The target is the beta-lactamase-inhibitor-like PepSY-like domain-containing protein from Sutterella megalosphaeroides.

Target sequence: MADAVPEVVRAYVQTTFGDIPRIEWDFDEDTNTFEADFELAGDREVELRIRPDGTLFSAKEDVPASEIPEYVKAAALKEIPGARILGANKLTDRTGTVLWDVGLRATNNGRFYRNVRIPEQQLKR

Starting nanobody binder: QVQLQESGGGSVQAGGSLTLSCAASGYTSSLKSSGWFRQAPGKENEGVAAIRLKTGITTYADSVKGRFTISRDNAKDTVYLRMNSLKPEDTAIYYCASDTLRRILSVRRQYWGQGTQVTVSS

Here is the predicted structure of the unmutated complex.
Amino acid sequence: MADAVPEVVRAYVQTTFGDIPRIEWDFDEDTNTFEADFELAGDREVELRIRPDGTLFSAKEDVPASEIPEYVKAAALKEIPGARILGANKLTDRTGTVLWDVGLRATNNGRFYRNVRIPEQQLKR
Amino acid sequence: QVQLQESGGGSVQAGGSLTLSCAASGYTSSLKSSGWFRQAPGKENEGVAAIRLKTGITTYADSVKGRFTISRDNAKDTVYLRMNSLKPEDTAIYYCASDTLRRILSVRRQYWGQGTQVTVSS
């Protein structure tokens, strides 16, 4: 599989994430995309789906709670007050739009897990 | 959307065995990994066992290696945890969790079941 991955697709990963020592490659026939799965420092997993021409189709990054922007955490806790934030998936679609899918656990009986989706705020100027 | 339903919990004496099941429904074709987590009273949630659904590659917490076995039946969208040689310290609420990422023993899972109680008495 790795030998069949176009250079422009491999270049996307290196340009965006630097040199990654171990990438698991696959091809998704349903979306006609190359799928790259790898880990970053700090216990973070990334899945990229990249078209054969090297453009991004989608990205998903699993991030720990300490790396979630504070306004994202605040918005999630407003939805479920008193919950414990476990982490989030940072989701990027093909237009570059980012959504934070925050994982939470309710503190009452320990049996309530929820995800709350919070859009990334754009900084202008 | 994916829903997870655990079953198979209960009470057993030390040295006994139980098998937990986790049935997934909804958009299950998106799932890449499933696993079991547990939380004993007053303790943090911890990963127990996980499996990558496409390849069958498994990972276990050190405390359960050699005693617990995770397996999958992809035709039924079901994952199993066979627990042998149970100890009182295995007493906990066991949760099934699944994700669209390949990560195996992370509490940051996207989908969770409601939990099933396992009680091991000496």

All structures and outcomes here are computational predictions, not measurements.

The first mutant of the binder is Thr100→Lys + Arg102→Leu. Thr100 hydrogen-bonds to target Lys60, and Arg102 forms salt bridges with target Glu24 and Asp37. With these substitutions, the binder's predicted hold loosens sharply. No reliable binding pose emerges, and neither change can be blamed alone.

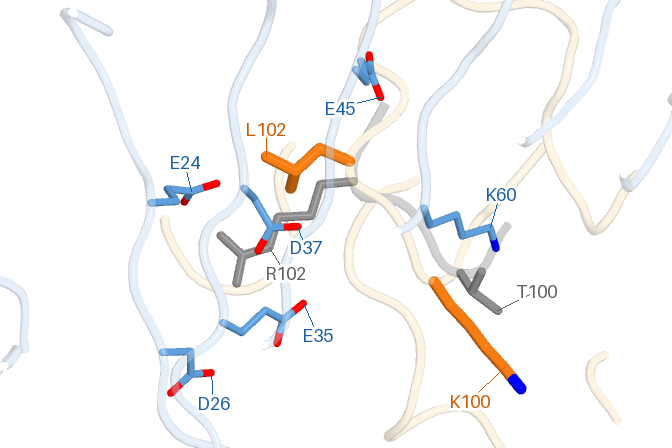
Thr100→Lys + Arg102→Leu, with old side chains gray, new ones orange and target residues, including Glu24, Asp37 and Lys60, blue. Only one of the repeated predictions is pictured each time, with dashes for its possible hydrogen bonds; the description keeps to bonds found in a majority of the models.

Arg102→Gln + Arg108→Lys also replaces an arginine that pairs with target Asp43 and Asp62 and rests against Pro64, Leu86 and Gly87. For this mutant, modelled binding deteriorates greatly. Its placement is too uncertain for contacts to explain why.

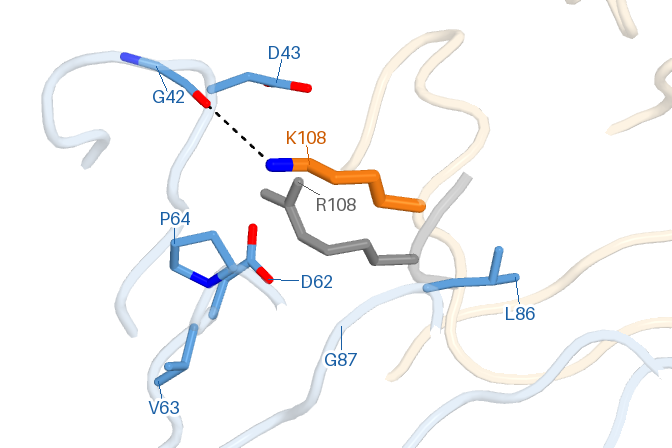
Arg108→Lys near target Asp43, Asp62, Pro64 and Leu86.

Arg102→Leu alone removes the charge facing target Glu24 and Asp37. Per the model, it probably impairs recognition. Leucine still touches Asp37 and keeps the backbone hydrogen bond to target Glu45, but a greasy side chain may be a poor match for this acidic patch.

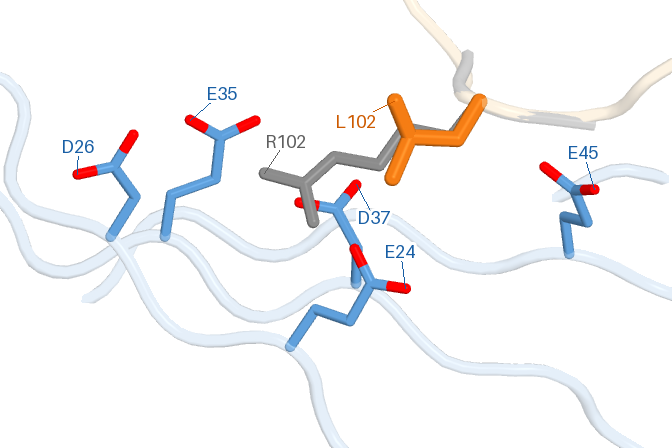
Arg102→Leu beside target Glu24, Asp37 and Glu45.

Arg102→Tyr offers the same acids an aromatic ring. Scored against the target, it shows a predicted loss in affinity. No dependable pose is available to interpret, and the starting design remains the incumbent, the best so far.

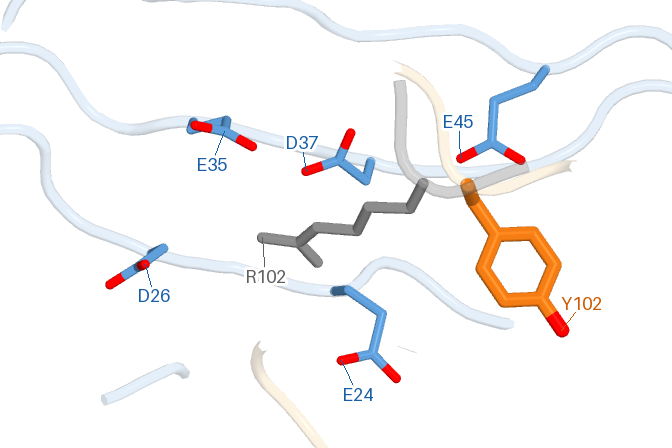
Arg102→Tyr beside target Glu24, Asp37 and Glu45.

Arg109→Tyr + Gln110→Asn changes an arginine with no lasting target contact and a glutamine that hydrogen-bonds to target Lys60 and Asp101. With this pair, the predicted hold tightens greatly, and both substitutions are carried forward.

Tyr109 also lacks a steady partner, and Asn110 only grazes target Asn89, Asp101 and Asn115. Elsewhere, binder Arg102 trades its salt bridge with target Asp37 for one with Glu45. The CDR3 loop, which holds these binder positions, may settle differently, but the contacts do not clearly explain the gain.

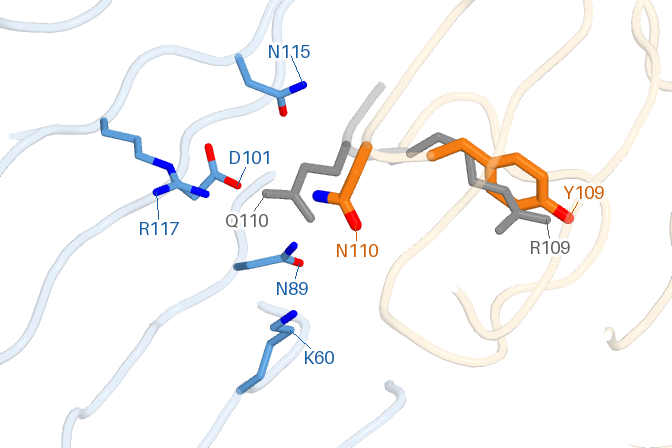
Arg109→Tyr + Gln110→Asn with target Lys60, Asn89, Asp101 and Asn115.

On the new incumbent, Arg108→Phe + Asn110→Glu replaces that lightly engaged asparagine and the arginine contacting target Asp62, Leu86 and Gly87. Binding is expected to deteriorate severely. Phe108 rests on target Gly103, while Glu110 pairs with target Lys60 and Arg117 but sits near Asp101. That repulsion and the missing Asp62 bridge may outweigh the new attractions.

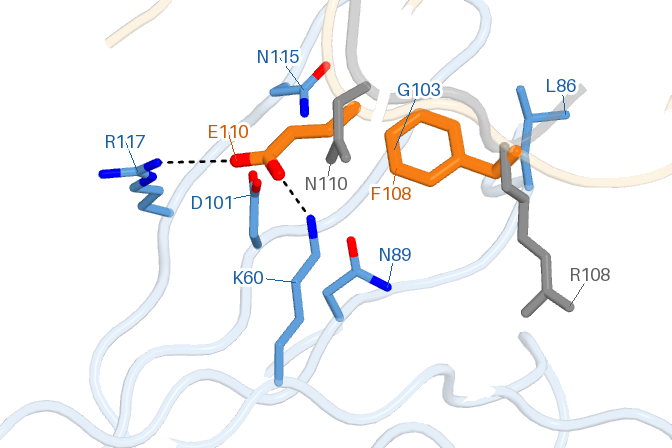
Arg108→Phe + Asn110→Glu with target Lys60, Asp101, Gly103 and Arg117.

Arg108→Asn changes only the arginine paired with target Asp62. Per the model, it probably impairs recognition badly. Asparagine finds no stable contact, suggesting that this position needs arginine's reach, its charge or both.

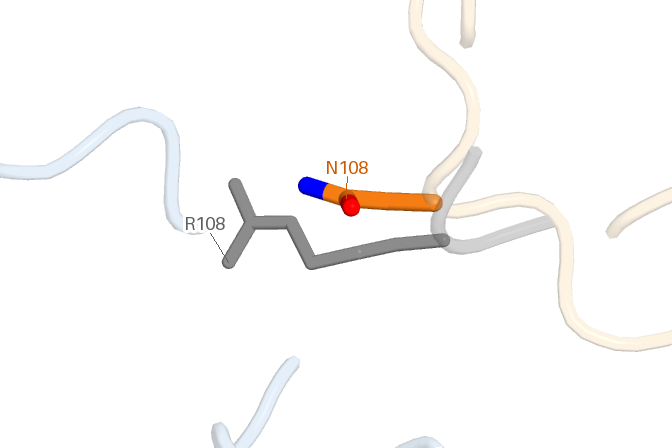
Arg108→Asn, with the old binder laid onto the new pose and no target residue close enough to draw.

Val107→Ile + Asn110→Arg enlarges a valine lying against target Leu86 and Tyr113, along with the asparagine near target Asp101. The computed result is a loss in affinity. The binder shifts and Ile107 loses steady contact. Arg110 pairs with Asp101 but approaches target Arg117, whose like charge may offset the benefit.

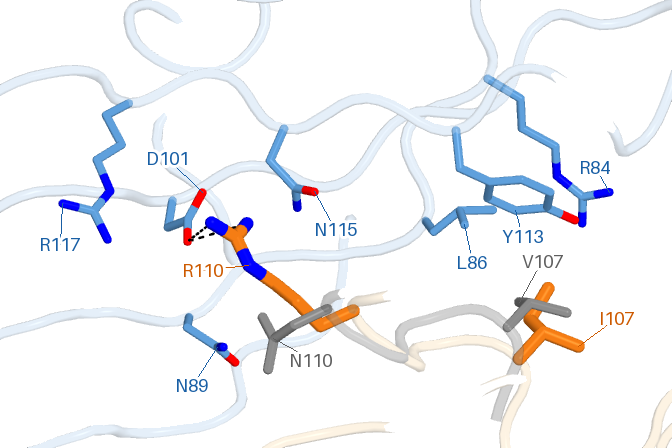
Val107→Ile + Asn110→Arg with target Leu86, Asp101, Tyr113 and Arg117.

Arg52→Leu + Asn110→Thr alters the same asparagine and a CDR2 arginine that just brushes target Glu45. The modelled hold loosens. Thr110 hydrogen-bonds to target Asn89 and touches Asn115, but Leu52 has no regular partner, and binder Thr100 loses its hydrogen bond to target Lys60. Either substitution could be responsible.

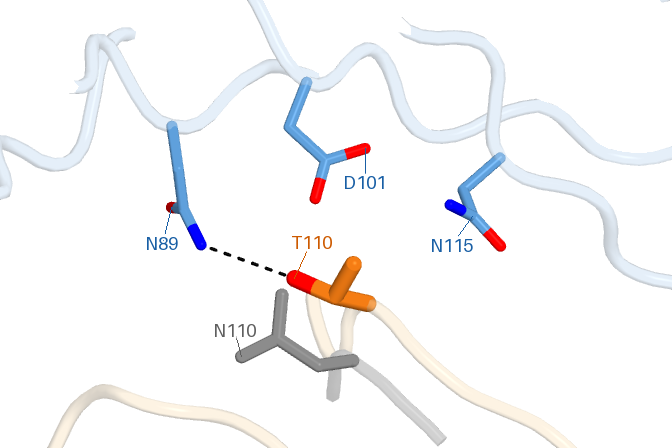
Asn110→Thr among target Asn89, Asp101 and Asn115.

Arg102→Ser + Arg103→Tyr removes neighbouring charges. Arg102 now bridges to target Glu24 and Glu45, while Arg103 pairs with target Asp62 and hydrogen-bonds to Asn89. For this mutant, predicted binding deteriorates steeply. The pose is unresolved, though losing both charges opposite an acidic surface is a plausible cause.

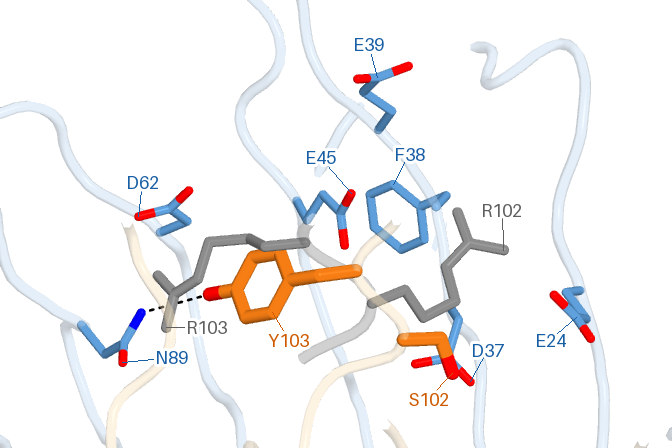
Arg102→Ser + Arg103→Tyr with target Glu24, Glu45, Asp62 and Asn89.

Thr100→Arg + Arg102→Ser moves a charge along the loop, from the site facing target Glu24 and Glu45 to the one bonded to target Lys60. Per the model, this probably impairs recognition. In a shifted pose, Ser102 only skims Glu45, and Arg100 lies against target Lys60 and Leu91, close to Arg117. Both reduced contact at 102 and repulsion at 100 could contribute.

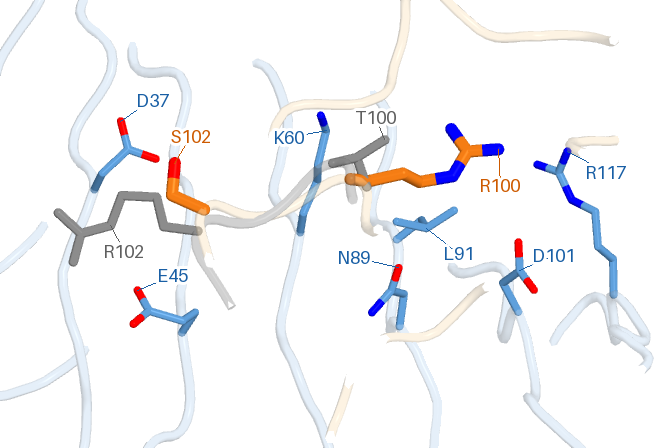
Thr100→Arg + Arg102→Ser with target Glu45, Lys60, Leu91 and Arg117.

Arg102→Tyr returns on this incumbent, where the arginine contacts target Glu24, Asp37 and Glu45. Scored against the target, it gives a predicted loss in affinity. Tyrosine keeps only the Asp37 contact and the binder shifts, perhaps because the bulky ring fits awkwardly among the acids.

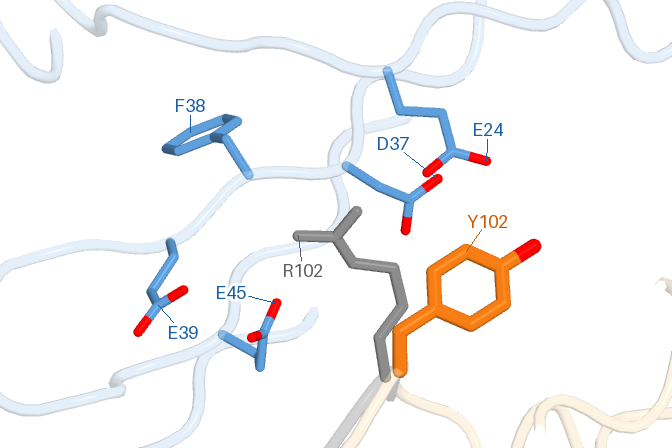
Arg102→Tyr near target Glu24, Asp37, Glu39 and Glu45.

Thr100→Lys, now by itself, replaces the threonine that touches and hydrogen-bonds to target Lys60. The predicted hold tightens, and this mutant becomes the incumbent. Lys100 still lies against Lys60 and adds a salt bridge to target Asp101, while binder Leu101 gains contact with target Val46 and Glu61.

Lysine's flexible chain probably preserves packing while delivering a charge to the acid. Its earlier pairing with Arg102→Leu, on the starting design, gave no sign of this benefit.

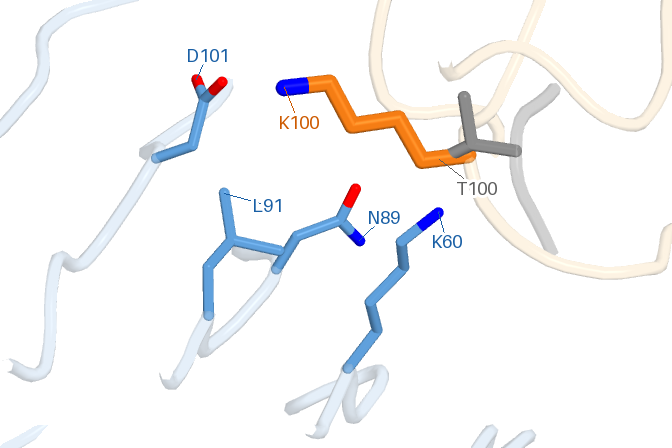
Thr100→Lys with target Lys60, Asn89, Leu91 and Asp101.

Asn110→Lys changes a residue that now rests on target Asn89, hydrogen-bonds to the backbone of target Asp101, and bonds through its own backbone to target Asn115. Modelled binding deteriorates drastically. No trustworthy pose results, but a long, charged chain may not fit where the compact amide does.

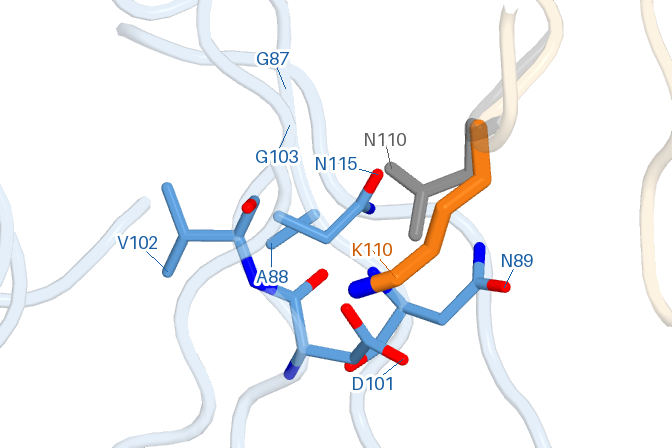
Asn110→Lys, laid onto the earlier design's pose, near target Asn89, Asp101 and Asn115.

Tyr111→Ser trims a tyrosine that hydrogen-bonds to target Asp101 and lies against both it and Asn115. Per the model, recognition probably suffers greatly. Serine makes only a hydrogen bond to Asn115, suggesting that a hydroxyl cannot replace the ring's reach and packing surface.

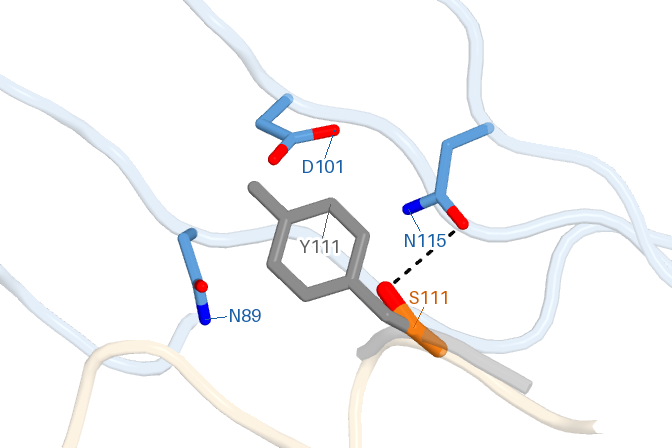
Tyr111→Ser beside target Asn89, Asp101 and Asn115.

Arg102→His puts a small polar ring in place of the arginine bridging target Glu24 and Glu45. The prediction is essentially no change in affinity, so the incumbent stays. Histidine touches only target Asp37, so those salt bridges appear dispensable here. It may suit the acids better than leucine or tyrosine does, or binder Lys100 may make the site more forgiving.

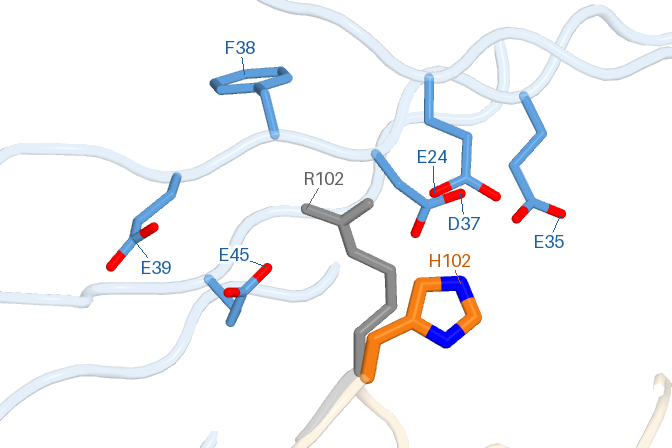
Arg102→His near target Glu24, Asp37 and Glu45.

Leu101→Ile moves the branch point of a side chain nestled against target Glu45, Val46, Glu47, Lys60, Glu61 and Asp62. With this substitution, the computed hold loosens sharply. Isoleucine misses Val46 and Glu47, and binder Lys100 no longer rests on target Lys60. Shape seems to matter here beyond hydrophobicity.

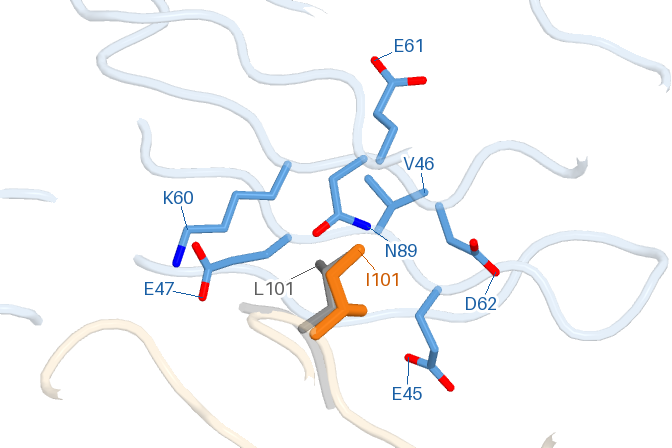
Leu101→Ile with target Glu45, Val46, Glu47 and Lys60.

The best design overall carries Thr100→Lys + Arg109→Tyr + Gln110→Asn. It has a confidently modelled interface and is predicted to bind far better than the start.

Final sequence: QVQLQESGGGSVQAGGSLTLSCAASGYTSSLKSSGWFRQAPGKENEGVAAIRLKTGITTYADSVKGRFTISRDNAKDTVYLRMNSLKPEDTAIYYCASDKLRRILSVRYNYWGQGTQVTVSS

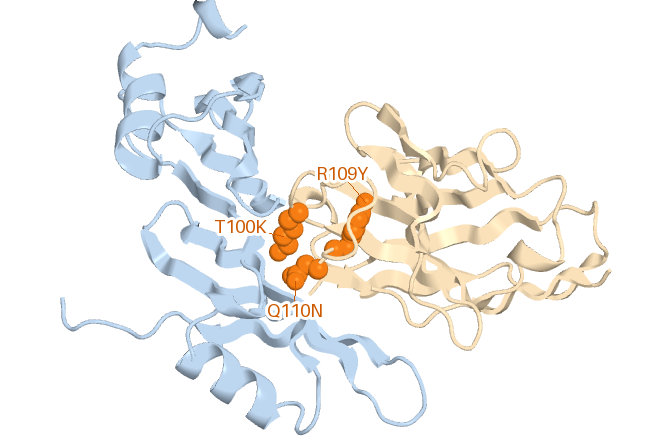
The final complex, with the target pale blue, the binder pale orange and the side chains changed from the start as orange spheres.

The predictions favor a binder that meets this target's acidic strands with well-placed positive charges. In CDR3, Lys100 reaches target Asp101, and Arg103 and Arg108 pair with target Asp62. Binder Lys32, Arg52 and Lys54 add further salt bridges, though none is tested alone. Position 102 favors arginine over leucine or tyrosine, and tolerates histidine in the final background.

They also favor specific shapes in the binder: leucine at 101, tyrosine's ring at 111 and a compact asparagine at 110, whose benefit is not separated from that of Tyr109. They argue against isoleucine at 101, short side chains at 108 or 111, and a charge of either sign at 110, where target Asp101 and Arg117 both lie close.